# Fitting a nanobody to endoribonuclease YbeY

Let's begin with the surface our nanobody covers. It belongs to endoribonuclease YbeY from the Patescibacteria group, and it combines strands bearing polar and acidic side chains, an aromatic patch where a helix meets those strands, and a neighbouring loop. All the structures and outcomes here are computed, not measured.

Here is the target: MIRYELNQSRLKGGRRVKEADVARTLKAVSEALRLRRDTEISVAFVSEKQMRAFNKEWRGKDTVTDVLSFGRLERAEKAERGEMAEILICYEQAKRQAEEMSHSVRDEILFLLVHGILHLSGYDHERPADAKRMFPLQTRILTRLGVDPRI

And here is the starting nanobody: QVQLVESGGGLVQAGGSLRLSCAASGSVLSILFAGWYRQAPGKQRELVAAIFLAGNTRYADSVKGRFTISRGNAKNTVYLQMNSLSVEDTAVYYCAAIVLKKPPGGGPPTKELYWGQGTQVTVSS

Structure prediction before any mutation:
Amino acid sequence: MIRYELNQSRLKGGRRVKEADVARTLKAVSEALRLRRDTEISVAFVSEKQMRAFNKEWRGKDTVTDVLSFGRLERAEKAERGEMAEILICYEQAKRQAEEMSHSVRDEILFLLVHGILHLSGYDHERPADAKRMFPLQTRILTRLGVDPRI
Amino acid sequence: QVQLVESGGGLVQAGGSLRLSCAASGSVLSILFAGWYRQAPGKQRELVAAIFLAGNTRYADSVKGRFTISRGNAKNTVYLQMNSLSVEDTAVYYCAAIVLKKPPGGGPPTKELYWGQGTQVTVSS
């Protein structure tokens, strides 16, 4: 399994995701993508103010978004030792999206983790061929985790 | 254009300390996240420490408690404080970073991965 750090210190206890759920999710994605075991992933929850600032700085959009992903993850046979990635999640935006889609915030957060990591691993929505490969894989992973893949 | 420049390496006795610096030069707006890697002779390059945009840090088990990665006050510098050095820490140390930069001729900022050229750290017994 890849190595990870989870920072949810800004979330009050009832809002926090179980570490076991995050670990299972990262295990499932890392196995599906065949990532190196020394891959480092940071997952952090940020405020709406922080997310808006990051989104403006990095994407040029002065709005809150649900997730930002940074880094590049390669399959083990291509990867350099110790590849790194960072996934930033805005809880408040994830909550609004979960309500809109009629599913739990927990499930939305796990979806955003899977989605964000797939983007860093060459599954990009900018090219149609990449999107066609990304969505079936995303669905398989989410189904394995017991998360509604229709998110 | 953008270059990462390491400094602060050198010869030190076992038990001693060094502070490595990594500075991004050129049209740099900020360092997104950065890592220090090292490569000893005959070995593959390995991650030593990383610092992420949200402030999270990650350390190799072999350096945990001895090394500290930090950001400088300016958005373009990252440090590695290395304490209680031993002979096993002898290596070339490389900075790697994803840098937000201003493209020449204008346009939206871009992000790219850069590597420094490395700085030698030699620990003598």
């Amino acid at each position: 399994m890849i190595r990870y750090e989870l920072n949810q210190s800004r979330l009050k206890g009832g809002r926090r995701v179980k570490e076991a759920d995050v670990a299972r999710t990262l295990k499932a994605v890392s196995e599906a993508l065949r990532l190196r075991r020394d891959t480092e992933i940071s997952v952090a929850f940020v405020s709406e103010k922080q997310m808006r600032a990051f989104n403006k700085e990095w994407r040029g959009k002065d709005t809150v978004t649900d997730v930002l992903s940074f880094g590049r993850l390669e399959r083990a046979e291509k990867a350099e030792r110790g590849e790194m990635a960072e996934i930033l999640i805005c809880y408040e935006q994830a909550k609004r999206q979960a309500e809109e889609m009629s599913h739990s915030v927990r499930d939305e957060i796990l979806f955003l983790l899977v989605h964000g990591i797939l983007h860093l691993s060459g599954y990009d929505h900018e090219r149609p061929a990449d999107a066609k490969r990304m969505f079936p894989l995303q669905t398989r992973i989410l189904t394995r985790l017991g998360v509604d893949p229709r998110i | 254009q953008v270059q990462l420049v390491e400094s602060g390496g050198g010869l030190v006795q076992a038990g001693g300390s060094l502070r490595l610096s990594c500075a991004a030069s050129g049209s740099v707006l900020s360092i997104l996240f950065a890592g220090w890697y090292r490569q000893a002779p005959g070995k593959q390059r390995e991650l030593v420490a990383a610092i992420f945009l949200a402030g999270n840090t990650r350390y190799a088990d072999s350096v945990k408690g001895r090394f500290t990665i930090s950001r400088g006050n300016a958005k373009n510098t990252v440090y590695l404080q290395m304490n209680s050095l031993s002979v096993e820490d002898t290596a070339v140390y490389y900075c790697a970073a994803i840098v937000l930069k201003k493209p020449p001729g204008g346009g939206p900022p871009t992000k790219e991965l850069y590597w420094g050229q490395g700085t030698q750290v030699t620990v003598s017994s």

Numbering runs sequentially along each chain, without an antibody scheme. The target's aromatic patch is F54, W58 and F70, its strands present E40, S42 and E86, and the loop includes G82. Each round makes a mutation in the best nanobody so far, which we'll call the reference.

## 1. F to G at position 52

With F to G at position 52, in CDR2, the predicted interaction is essentially unaffected. The phenyl ring lies against the target's S42, M84, A85 and E86, whereas glycine only grazes E86. The binder's F33, L53 and I98 find new contacts, which may offset the losses. We keep the starting design.

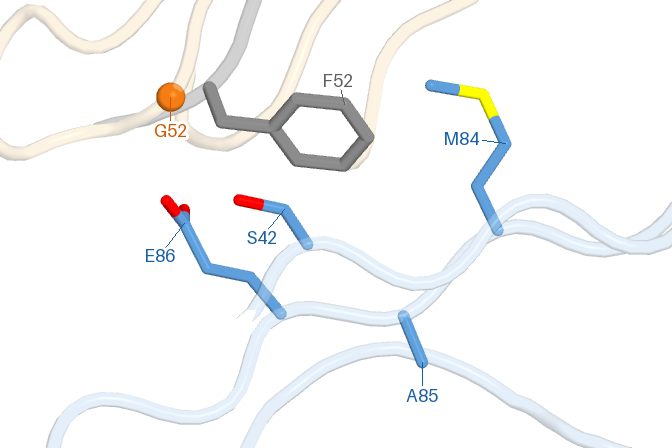
F to G at position 52, with the old side chain in gray, the new residue in orange, and target residues S42, M84, A85 and E86 in blue. Each close-up shows one of several predicted models, with close polar atoms joined by dashes; a bond that most other predictions lack is treated as absent in the text.

## 2. K to S at position 111

When we introduce K to S at position 111, in CDR3, predicted binding improves. Both side chains touch the target's W58, and no new contact appears, so the contacts don't explain the gain. Perhaps a short, neutral residue is easier to accommodate here. This variant becomes the reference.

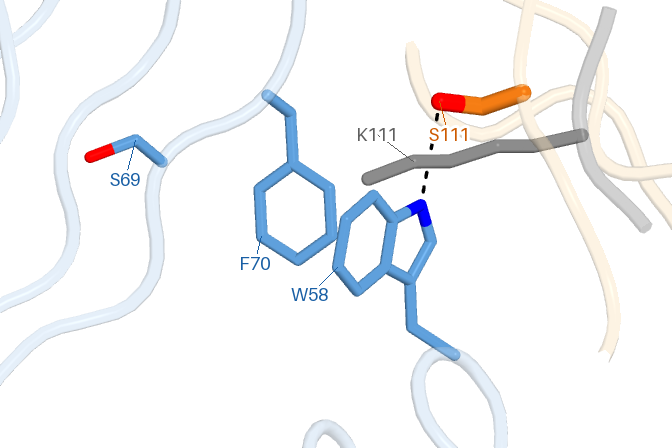
K to S at position 111, with target residues W58, S69 and F70.

## 3. N to E at position 56

The variant with N to E at position 56, in CDR2, is expected to bind worse. Asparagine rests against the target's N7 and hydrogen bonds to S42. Glutamate bonds to N7 but gives up S42. It also cannot donate a hydrogen bond and brings negative charge to already acidic strands, either of which could matter. N56 stays.

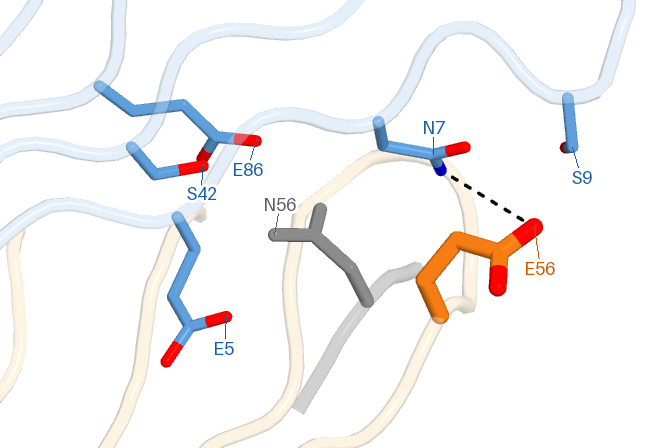
N to E at position 56, with target residues E5, N7, S42 and E86.

## 4. F to A at position 33

Set against the reference, F to A at position 33 ranks higher for predicted binding. This CDR1 ring touches the target's F70, M84, A85 and E86, while alanine hardly reaches E86. Elsewhere, the binder's R58 gains contact with the target's E5. Why might a smaller residue help? Possibly the ring crowds the interface or screens E86 from water. We carry A33 forward.

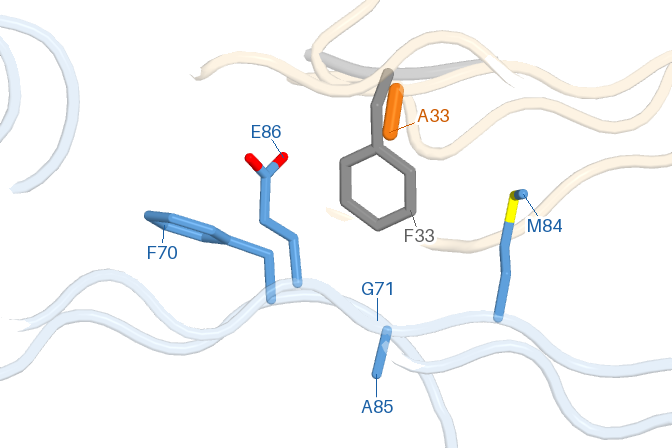
F to A at position 33, with target residues F70, M84, A85 and E86.

## 5. P to F at position 109

Following P to F at position 109, in CDR3, the target is predicted to be bound about as well as by the reference. Proline already meets the target's W58, and phenylalanine extends that contact to E57. The extra surface apparently offers little, and we retain P109.

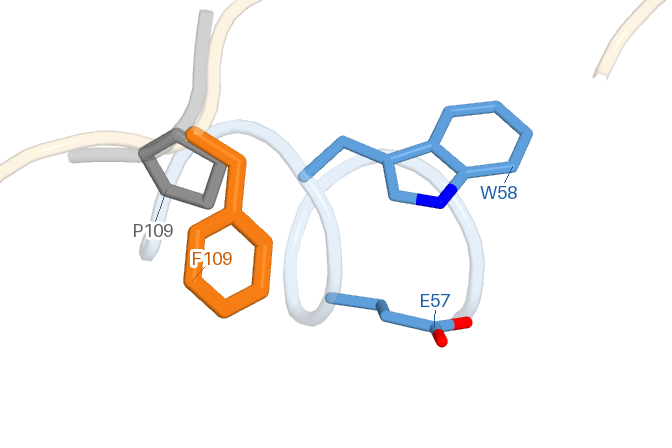
P to F at position 109, with target residues E57 and W58.

## 6. L to W at position 53

With L to W at position 53, in CDR2, the modelled interaction benefits. Leucine leans on the target's F54, while tryptophan reaches F70 and L88 as well. The backbone hydrogen bond to the target's E86 survives. The broad indole ring plausibly fills this hydrophobic patch more completely, and W53 joins the reference.

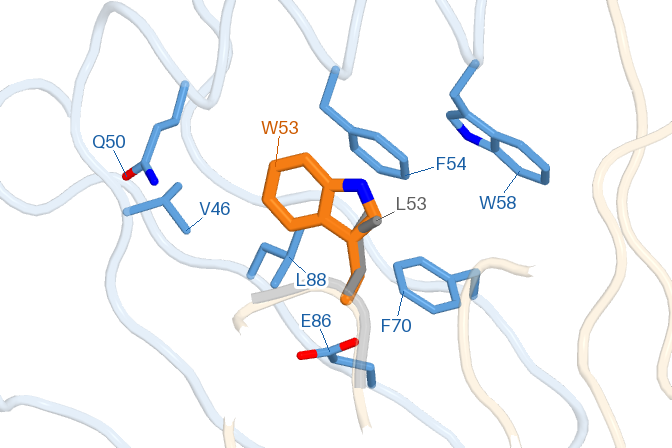
L to W at position 53, with target residues F54, F70, E86 and L88.

## 7. P to D at position 108

When P to D at position 108 enters the reference, computed binding is essentially unchanged. This CDR3 proline just brushes the target's R59, and aspartate makes fuller contact. You might expect a salt bridge between those opposite charges, but none appears. We keep proline.

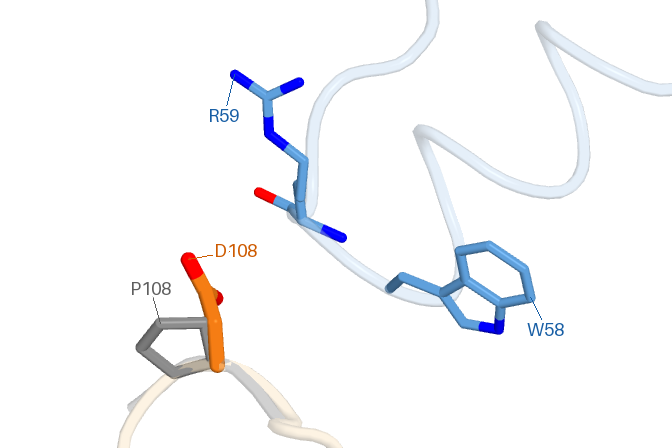
P to D at position 108, with target residues W58 and R59.

## 8. R to K at position 58

The variant with R to K at position 58, in CDR2, is expected to bind about equally well. Arginine lies against the target's R3, E5 and E40, forming a salt bridge with E40. Lysine keeps that bridge and the E5 contact while leaving the like-charged R3. Reduced packing and reduced repulsion may cancel. R58 remains.

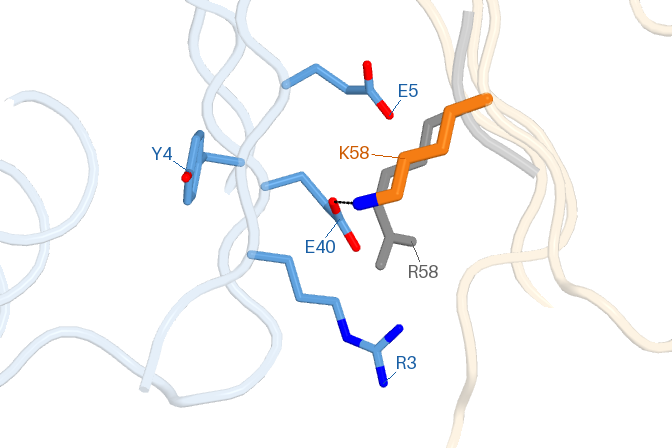
R to K at position 58, with target residues R3, E5 and E40.

## 9. L to S at position 29

Compared with the reference, L to S at position 29 ranks about level for predicted binding. This CDR1 leucine has no consistent contact with the target, and serine only skims the target's E57. There seems little to gain or lose here, so the reference stands.

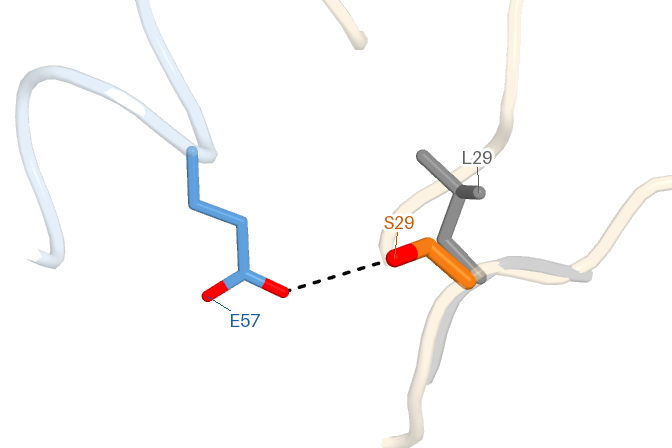
L to S at position 29, with target residue E57.

## 10. P to Q at position 108

After P to Q at position 108, we expect the target to be bound much as before. Glutamine reaches further than proline, resting against the target's R59 and hydrogen bonding to its backbone. Such a bond may merely replace one made with water. P108 again stays.

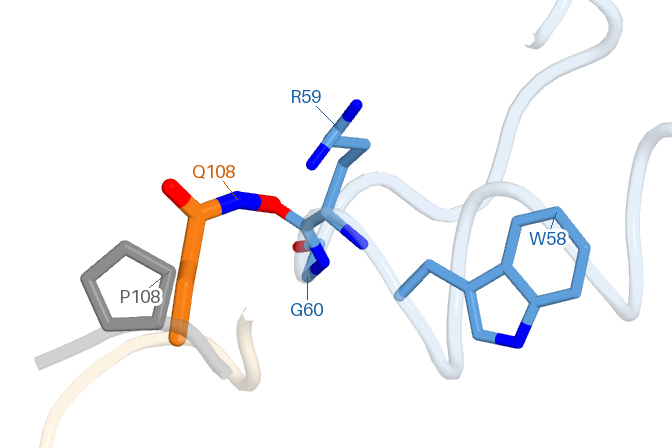
P to Q at position 108, with target residues W58, R59 and G60.

## 11. L to K at position 113

With L to K at position 113, in CDR3, the predicted interaction strengthens. Leucine touches the target's M84. Lysine instead forms a salt bridge with E83 and a hydrogen bond to the backbone of G82. The binder's framework residue Y37 also engages G82, and its A33 meets the target's F70, although some other contacts lapse. A long, positive side chain seems well suited to securing this loop, and we carry K113 forward.

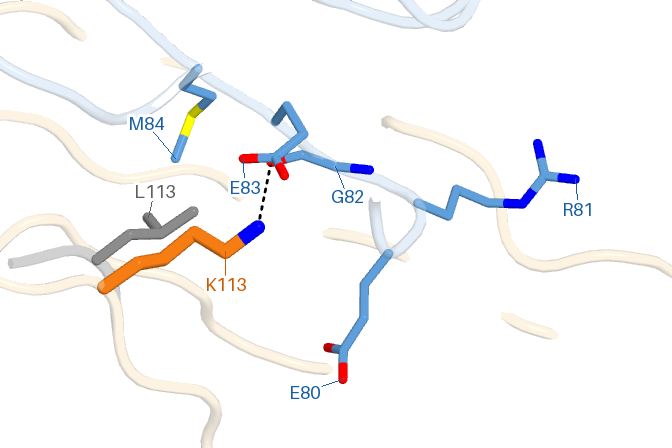
L to K at position 113, with target residues G82, E83 and M84.

## 12. L to V at position 32

When we introduce L to V at position 32, in CDR1, modelled binding weakens. Both residues touch the target's W58 and F70, so look at the neighbours. The binder's A33 and W53 lose contact with F70, and its N56 loses a hydrogen bond to the backbone of the target's V43. Shorter and branched nearer the backbone, valine may change how the loops settle. We keep L32.

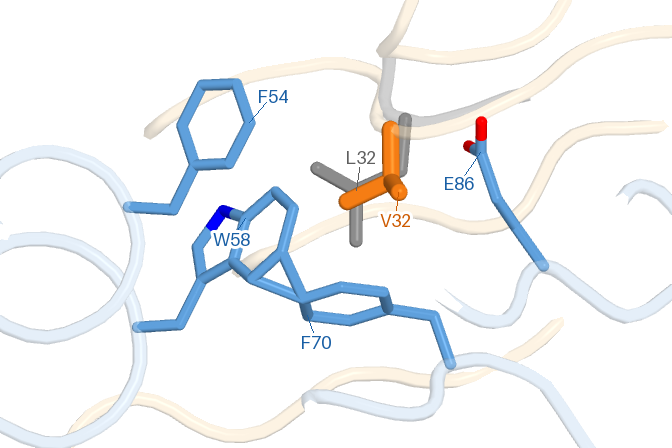
L to V at position 32, with target residues F54, W58 and F70.

## 13. A to Y at position 50

The variant with A to Y at position 50, in CDR2, is predicted to bind far worse. Alanine scarcely reaches the target's M84, while tyrosine presses against it. Some contacts appear elsewhere, but in the binder's framework Y37 loses its packing with target G82, R45 its backbone hydrogen bond to target R81, and L47 its contact with target E40. The bulky ring may wedge this side of the interface apart. A50 stays.

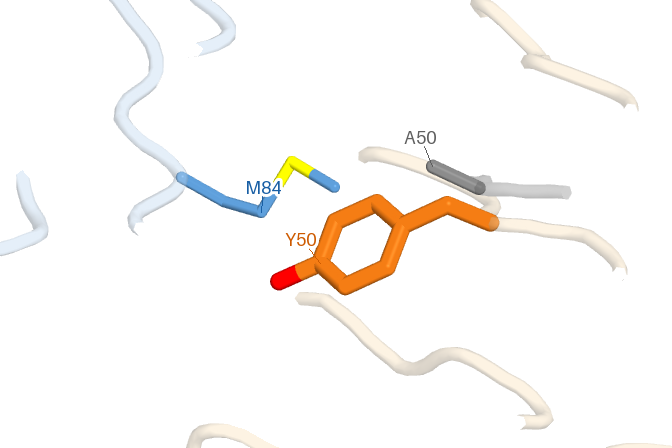
A to Y at position 50, with target residue M84.

## 14. S to T at position 111

Benchmarked against the reference, S to T at position 111 ranks about equally for computed binding. By now, serine only grazes the target's F70, whereas threonine rests on W58. Both are small and neutral, which fits our earlier guess about replacing lysine. We retain S111.

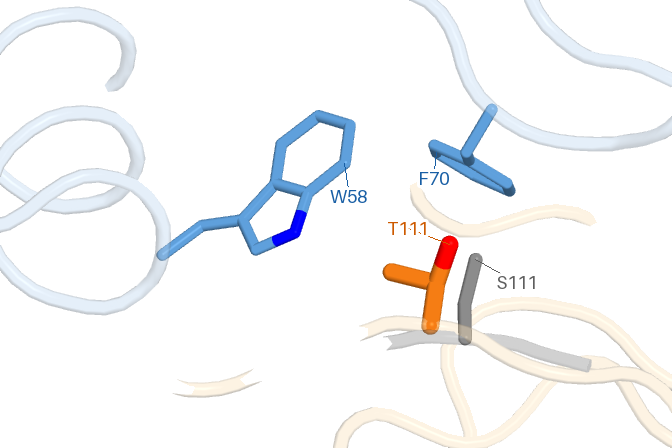
S to T at position 111, with target residues W58 and F70.

## 15. F to H at position 52

Following F to H at position 52, the target is predicted to be bound far more weakly. Phenylalanine covers the target's S42, A85 and E86. Histidine trades A85 for E5 and adds a hydrogen bond to E86. Meanwhile, the binder's Y37 lets go of target G82, A33 leaves target F70, and R45 approaches the target's like-charged R81.

Remember that glycine is tolerated here, albeit in the starting design, so losing the phenyl ring is unlikely to be the whole explanation. The polar ring may draw the binder into a less favorable position. We keep F52.

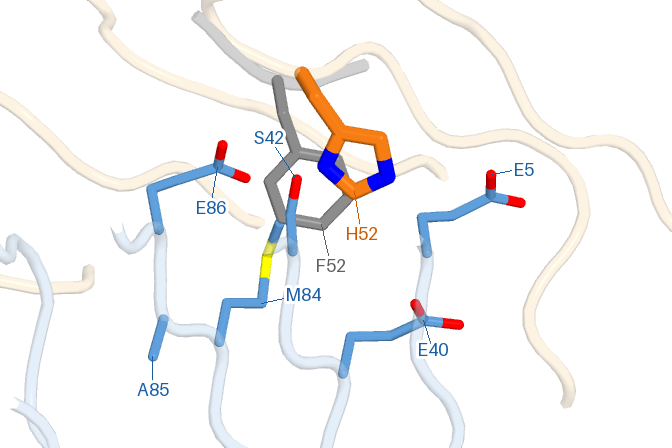
F to H at position 52, with target residues E5, S42, A85 and E86.

## The resulting nanobody

Our best design combines F to A at position 33, L to W at position 53, K to S at position 111 and L to K at position 113. Its predicted binding is far better than that of the starting design, and its interface is modelled with confidence.

Here is its sequence: QVQLVESGGGLVQAGGSLRLSCAASGSVLSILAAGWYRQAPGKQRELVAAIFWAGNTRYADSVKGRFTISRGNAKNTVYLQMNSLSVEDTAVYYCAAIVLKKPPGGGPPTSEKYWGQGTQVTVSS

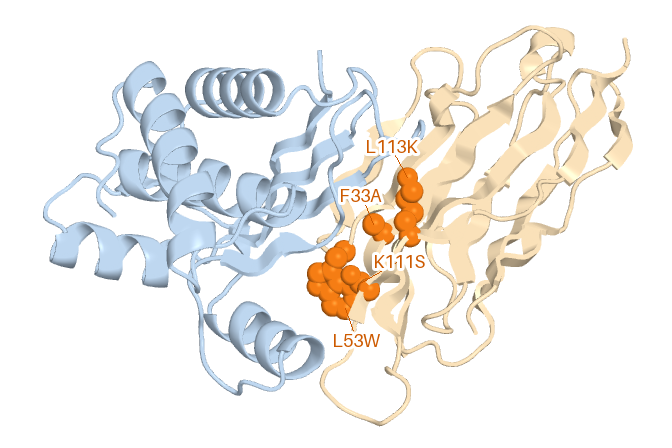
The whole final complex, with the target in pale blue, the binder in pale orange and the side chains that differ from the start as orange spheres.

## What this target wants

Over the target's aromatic patch, the predictions favor substantial hydrophobic side chains: tryptophan at binder position 53 and leucine over valine at 32. The binder's I98 and L100 add packing there, though neither is varied.

Along the strands, they favor matched polar groups. The binder's N56 hydrogen bonds to the target's N7, S42 and V43, and the backbone at binder positions 53 and 54 holds the target's E86. Either arginine or lysine at 58 pairs with the target's E40. At the target's loop, from R81 to E83, the preference is for lysine at binder position 113, alongside framework contacts from Y37, Q44 and R45.

The predictions also favor leaving room, with alanine at binder positions 33 and 50 and serine or threonine at 111. They argue against glutamate at 56, and strongly against tyrosine at 50 or histidine at 52, while the mutations tried at 29, 108 and 109 make little difference. So when you see a new contact, always ask what the rest of the interface gives up for it.